Mutations in a nanobody designed against a mannose-specific IIA component

The target was the PTS system mannose-specific IIA component from Oceanotoga.

Target sequence: MIGIVVSSHGNLAEGVLDSLGMIMGVPENVKAVCLKNNLGIEEFNKQLSKTLNEVKSSDGVLILTDLQSGTPYNSSVYFSTSKLFDFEIEIIAGLNLGMLLEVCAQRDFSNLKSLKTIALNAGRQSINSFEKILDIDEQEEEL

Starting nanobody, numbered sequentially along the chain: DVQLQASGGGSVQAGGSLRLSCVASQNISRFLVLGWYRQVPGSQRERVALIVDDETDYAGSVEGRFTISRDNAKNSIYLQMNNLKPEDSAVYYCRASRVLDYWGQGTQVTVSS

The predicted pose of the binder on its target:
């Protein structure tokens, strides 16, 4: 089972997990790590490292972060490129609820590489707007 | 509710070819993941080939021999299987998924030595 870590500035990661729990229940090996205002980067990195070990498996770990180049993202890149862990780590920025939902639905049917692709596509495809359909006569304006 | 109908299985000699088909009851463009999986009795179902959006992914054991494709106009997913080996013998299941899973009923592939 691929492990999932959700990480963010502030409580966003915990909030997305709370929403996931309302929709599909919280599955195993999905954990949040939040960067809090009152905690330094050193404490955040200790929590991230601990959480990676809690969800680790031979199938790897996917980390979903809020902002590219933010502390959660940068710390995740550091851990993925170091030799501190004996499992594969992939990282995505731009976390949203649609991304997390799809990742949890697909992770038992995918390898880590495919799950990363699934997460990117699901996250992008979950961003939509309402499209008002106008009458055809009103759309045929002056040329 | 989506229904998937798998077909094209059969018996073939090693080195032969088969083409599996899976017809969906709904437009397959609505799904994020289209794929083929296989299962040997007593084992877990394993990934064979996926389409995620426009990207394909293959299990290492079939890469270069199998090709997954789709035809959106026919609501169909295909698996072209070339240079078949006895180890490819299994029940093959098609899958279409976005959050929810829809599976075909399976089609038996048997490859003789």

All structures and effects on binding described here were computational predictions, not measurements.

The first candidate, D53E/R98K, was predicted to be beneficial and replaced the starting design as the baseline. In CDR2, E53 kept the aspartate's packing against target N121 and added a hydrogen bond to target Q125, plausibly because its extra methylene extended the carboxylate's reach. In CDR3, K98 hydrogen-bonded to the same glutamine, as the arginine had. The new bond offered a likely explanation, although neither mutation was tested alone.

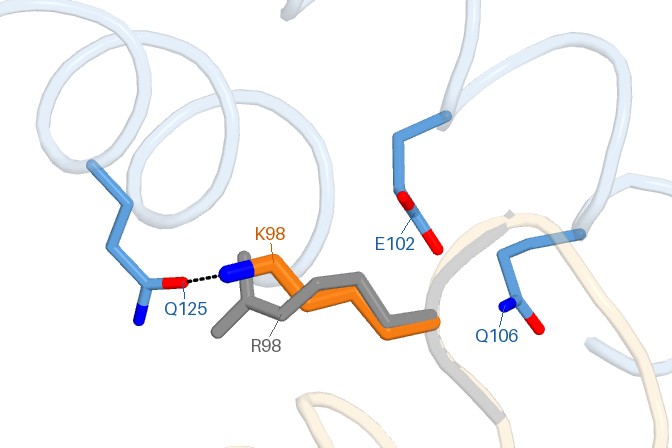
R98K beside target E102, Q106 and Q125, with the old side chain in gray, the new one in orange and target residues in blue. Dashes in these pictures mark polar contacts in a single prediction; the text follows the consensus of the predictions, so the two can differ.

L50W/R95Q made the modelled interaction much weaker. In the baseline, L50 in CDR2 only grazed target F109, S110 and S114, while R95 in CDR3 lay against target F109 and hydrogen-bonded to target Q106. The candidate could not be placed reliably on the target, so its contacts were unknown. Tryptophan may have been too bulky, or glutamine too short to serve both of the arginine's roles.

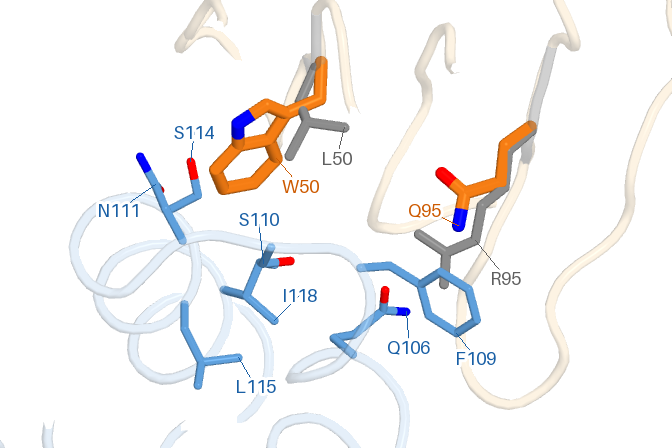
L50W/R95Q superimposed on the baseline pose, near target Q106, F109, S110 and S114.

D57W/R95Y/V99K was predicted to be strongly deleterious. It removed the side chains through which D57 in CDR2 and R95 hydrogen-bonded to target S114 and Q106, respectively. V99 in CDR3 had bonded to target E102 through its backbone, which a lysine could in principle also do. No dependable binding geometry emerged, leaving the exchange of two charged residues for large aromatics as only a suspected cause.

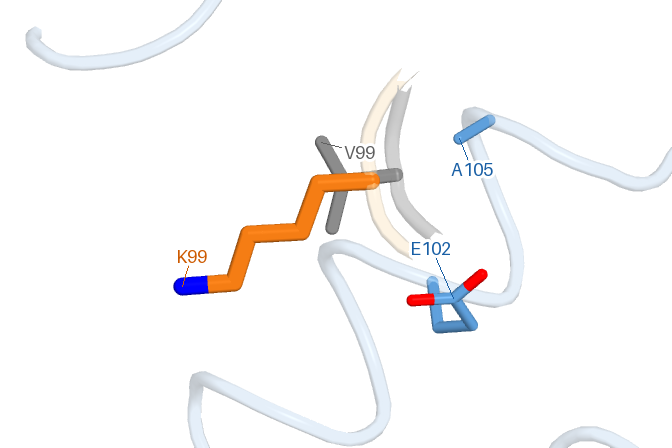
V99K superimposed on the baseline pose, near target E102 and A105.

With the single mutation V52A, the modelled interaction became far weaker. This CDR2 valine had rested against T117 and I118 on a target helix. The alanine variant's position on the target was uncertain, but the loss of just two methyl groups suggested that close nonpolar packing here helped anchor the nanobody.

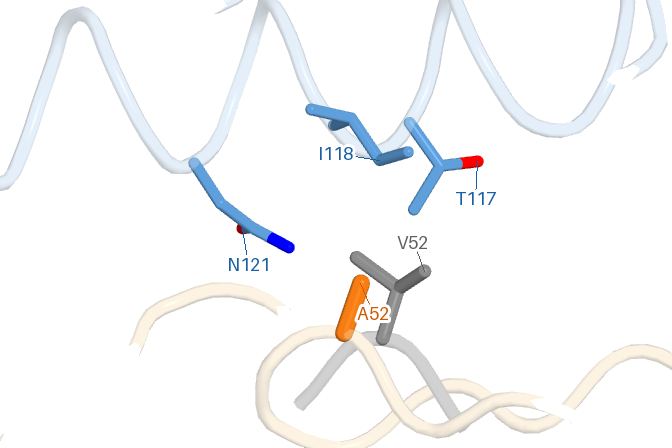
V52A beside target T117, I118 and N121.

V33H/K98N also weakened the modelled interaction greatly. V33 in CDR1 had fitted against target Q106 and I118, and K98 had reached target Q125. With no trustworthy pose for the candidate, two explanations remained open: the larger, more polar histidine may have fitted poorly in the valine's place, and asparagine may have been too short to keep the lysine's hydrogen bond.

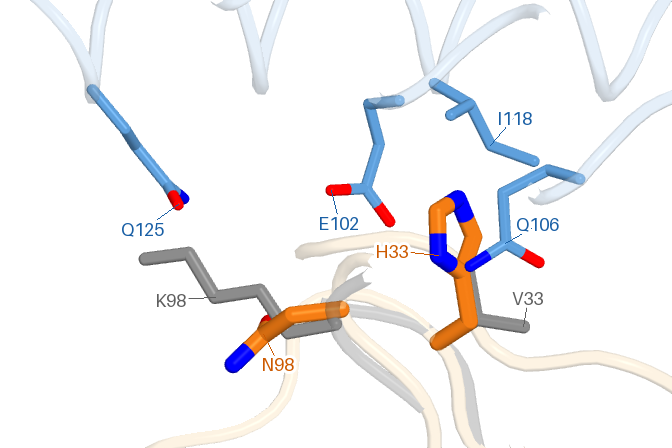
V33H/K98N overlaid on the baseline pose, with target E102, Q106, I118 and Q125.

E55Y, in CDR2, made the modelled interaction stronger. The glutamate had touched target T117 and hydrogen-bonded to it, whereas the tyrosine gave up that bond and lay across target S114 and T117. Neighboring contacts shifted too: binder L50 packed against target S114, V52 took over from E53 in packing against target N121, and D57 gained a hydrogen bond to target N111. A broad ring apparently suited this helical surface better than a carboxylate and may have helped seat the whole loop. The baseline became D53E/E55Y/R98K.

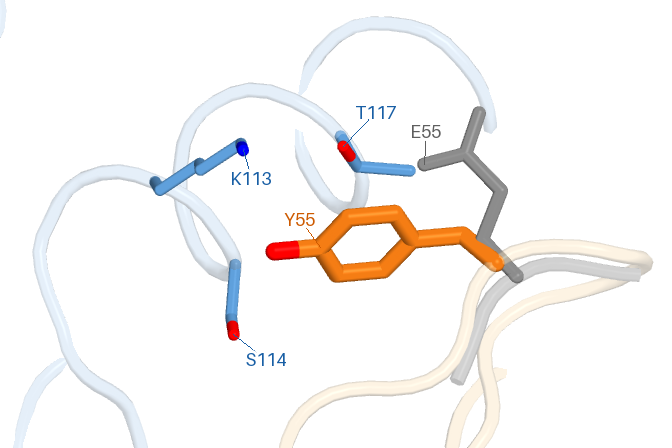
E55Y beside target K113, S114 and T117.

The next candidate, E53A/Y55L/R95Q, was predicted to be highly deleterious. Alanine could not supply the side-chain hydrogen bond from E53 to target Q125, and leucine lacked the flat ring that had covered target S114 and T117. The arginine spanning target Q106 and F109 was also gone. Any of these losses could have contributed, and the complex was too uncertain to distinguish among them.

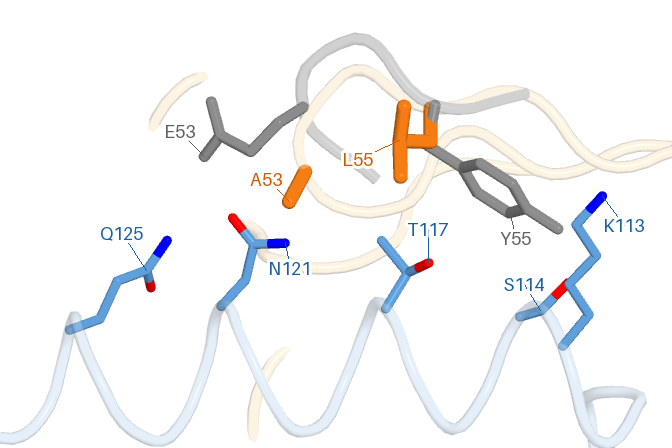
E53A/Y55L overlaid on the baseline pose, with target S114, T117, N121 and Q125.

V52A was then tested on the baseline containing Y55, and the modelled interaction again became much weaker. Here the valine had contacted target N121 as well as T117 and I118, and the alanine variant had no well-defined placement. The nearby tyrosine evidently did not make up for a smaller side chain at position 52.

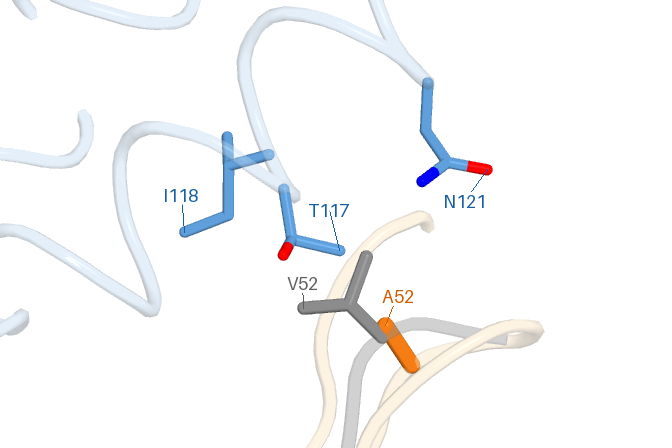
V52A superimposed on the baseline pose, near target T117, I118 and N121.

For L32R/L50E/D101E, the prediction was strongly deleterious. L32 in CDR1 had nestled against target E102, N121 and A122, and L50 against target S114, while D101 in CDR3 only brushed target F109. No reliable pose was obtained. Charged groups are costly to remove from water, so replacing two packing leucines with them was a plausible cause, even with an acidic target residue near position 32.

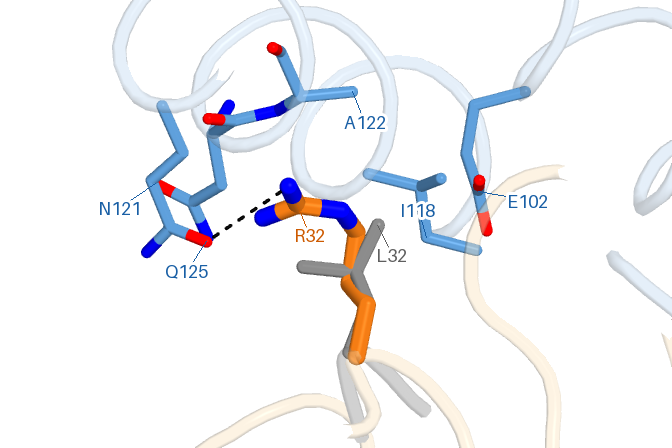
L32R beside target E102, I118, N121, A122 and Q125.

A far weaker modelled interaction followed from L32E/Y55M/S97I. The mutations put a negative charge where leucine had met target E102, exchanged the ring on target S114 and T117 for a flexible chain, and removed the CDR3 hydroxyl at position 97, where serine had hydrogen-bonded to target Q106. Repulsion, poorer packing and crowding by isoleucine were all possible, but the new contacts could not be established.

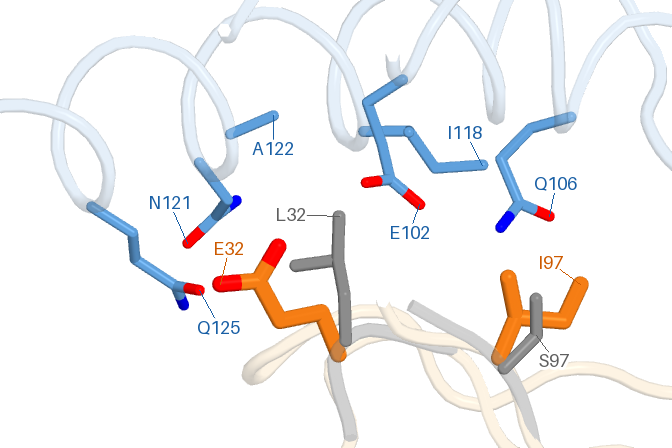
L32E/S97I overlaid on the baseline pose, with target E102, Q106, N121 and A122.

V52A/V99L was predicted to be severely deleterious. A52 lost the valine's packing against target T117 and I118 and retained only a glancing contact with target N121. L99 kept the backbone hydrogen bond to target E102 and added packing against target L101. Elsewhere, binder L50 no longer packed against target S114, and D57 and K98 lost their hydrogen bonds to target N111 and Q125, respectively. Given its earlier results, V52A could account for the outcome by itself, which left the effect of V99L unresolved.

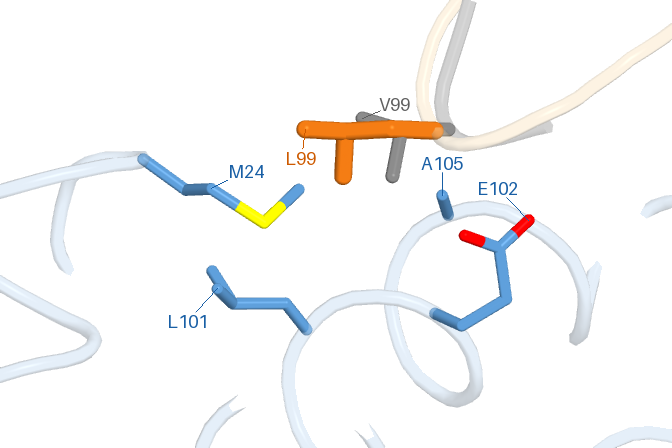
V99L beside target M24, L101, E102 and A105.

The modelled interaction weakened sharply with Y55T/D57Q/V99H. Threonine offered less surface than tyrosine to target S114 and T117, and glutamine changed both the length and the charge of the residue that had hydrogen-bonded to target N111 and S114. Histidine added a polar ring beside the backbone bond to target E102. The candidate lacked a credible pose, so disruption of the CDR2 contacts remained an inference.

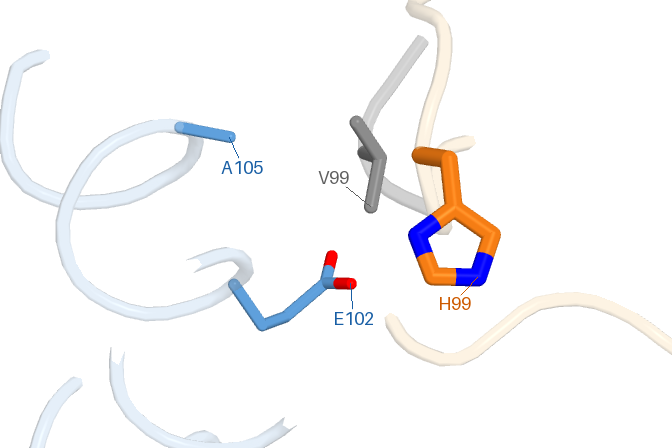
V99H superimposed on the baseline pose, near target E102 and A105.

Y55G alone was predicted to be strongly deleterious. Where tyrosine had covered target S114 and T117, glycine made no persistent contact. The packing of binder L50 against target S114 and the hydrogen bond from D57 to target N111, both of which had appeared with E55Y, were lost as well. This supported a role for the ring in positioning CDR2, although glycine's backbone flexibility may also have contributed.

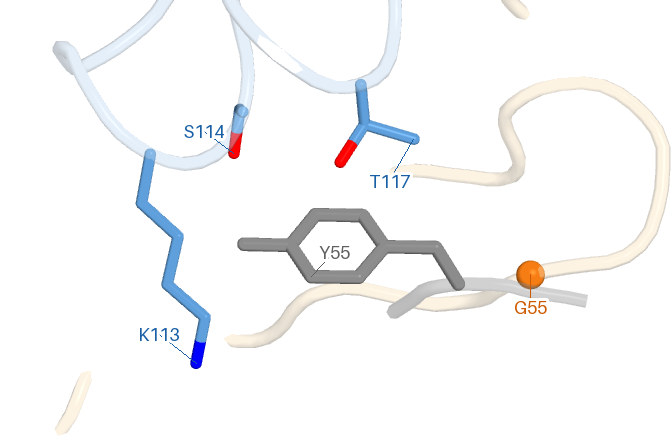
Y55G beside target K113, S114 and T117.

V33Q/R95Q/S97R left the modelled interaction much weaker than that of the baseline. All three original residues had converged on target Q106, V33 by packing and the other two by hydrogen bonding. V33 had also met target I118, and R95 target F109. The candidate's orientation on the target was unresolved, but lengthening two small side chains while shortening the arginine probably upset the fit around Q106.

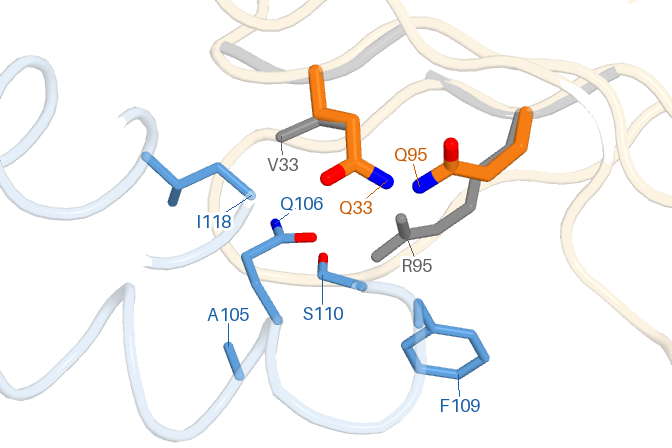
V33Q/R95Q overlaid on the baseline pose, with target A105, Q106, F109, S110 and I118.

K98R/V99L/D101S, entirely within CDR3, was predicted to be beneficial and was carried forward. The restored R98 hydrogen-bonded to target Q125 as lysine had, and S101, like the aspartate, only skimmed target F109. L99 preserved the backbone bond to target E102 while adding packing against target L101 and E102, and binder L50 shifted from target S114 to S110. The leucine's greater nonpolar reach was the most visible explanation, but contributions from the arginine or from removing the charge at position 101 could not be excluded.

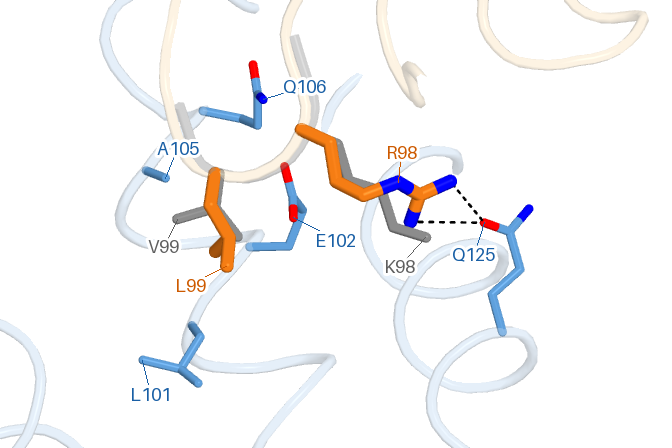
K98R/V99L beside target L101, E102, A105, Q106 and Q125.

This candidate was the best design overall. It differed from the start by D53E/E55Y/V99L/D101S, its modelled interaction was much stronger than that of the starting nanobody, and its interface was predicted with confidence.

Final sequence: DVQLQASGGGSVQAGGSLRLSCVASQNISRFLVLGWYRQVPGSQRERVALIVEDYTDYAGSVEGRFTISRDNAKNSIYLQMNNLKPEDSAVYYCRASRLLSYWGQGTQVTVSS

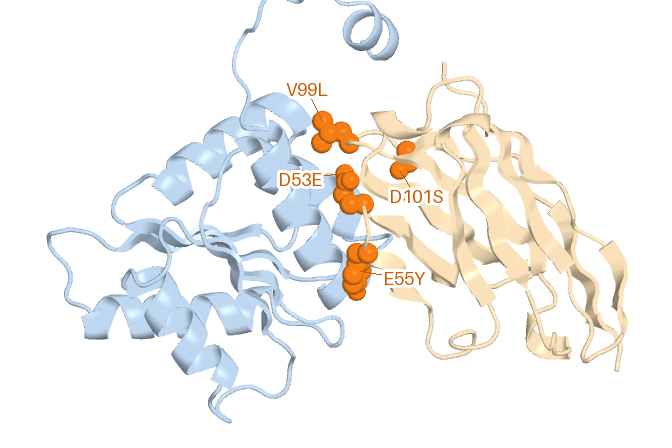
The whole final complex, with the target in pale blue, the nanobody in pale orange and side chains that differ from the start as orange spheres.

Taken together, the predictions favored a binder that covered the target's helical surface with nonpolar and aromatic side chains. The clearest evidence was for valine at binder position 52, against target T117 and I118, and tyrosine at 55, across target S114 and T117. Binder L32, V33 and L99 extended this packing over target L101, E102, Q106, I118 and A122. On the target's loop, F109 was held by binder R95 and the framework aromatics Y37 and W103, which were never mutated, while binder L50 and R47 met S110 and N111.

The favored polar contacts ran from binder R95 and S97 to target Q106, from D57 to target N111 and S114, and from E53 and a long basic residue at 98 to target Q125. The predictions argued most directly against trimming position 52 to alanine or 55 to glycine. On the less specific evidence of combined mutations, they also argued against charge at 32, an acidic or very bulky residue at 50, larger polar residues at 33, and replacement of D57, R95 or S97.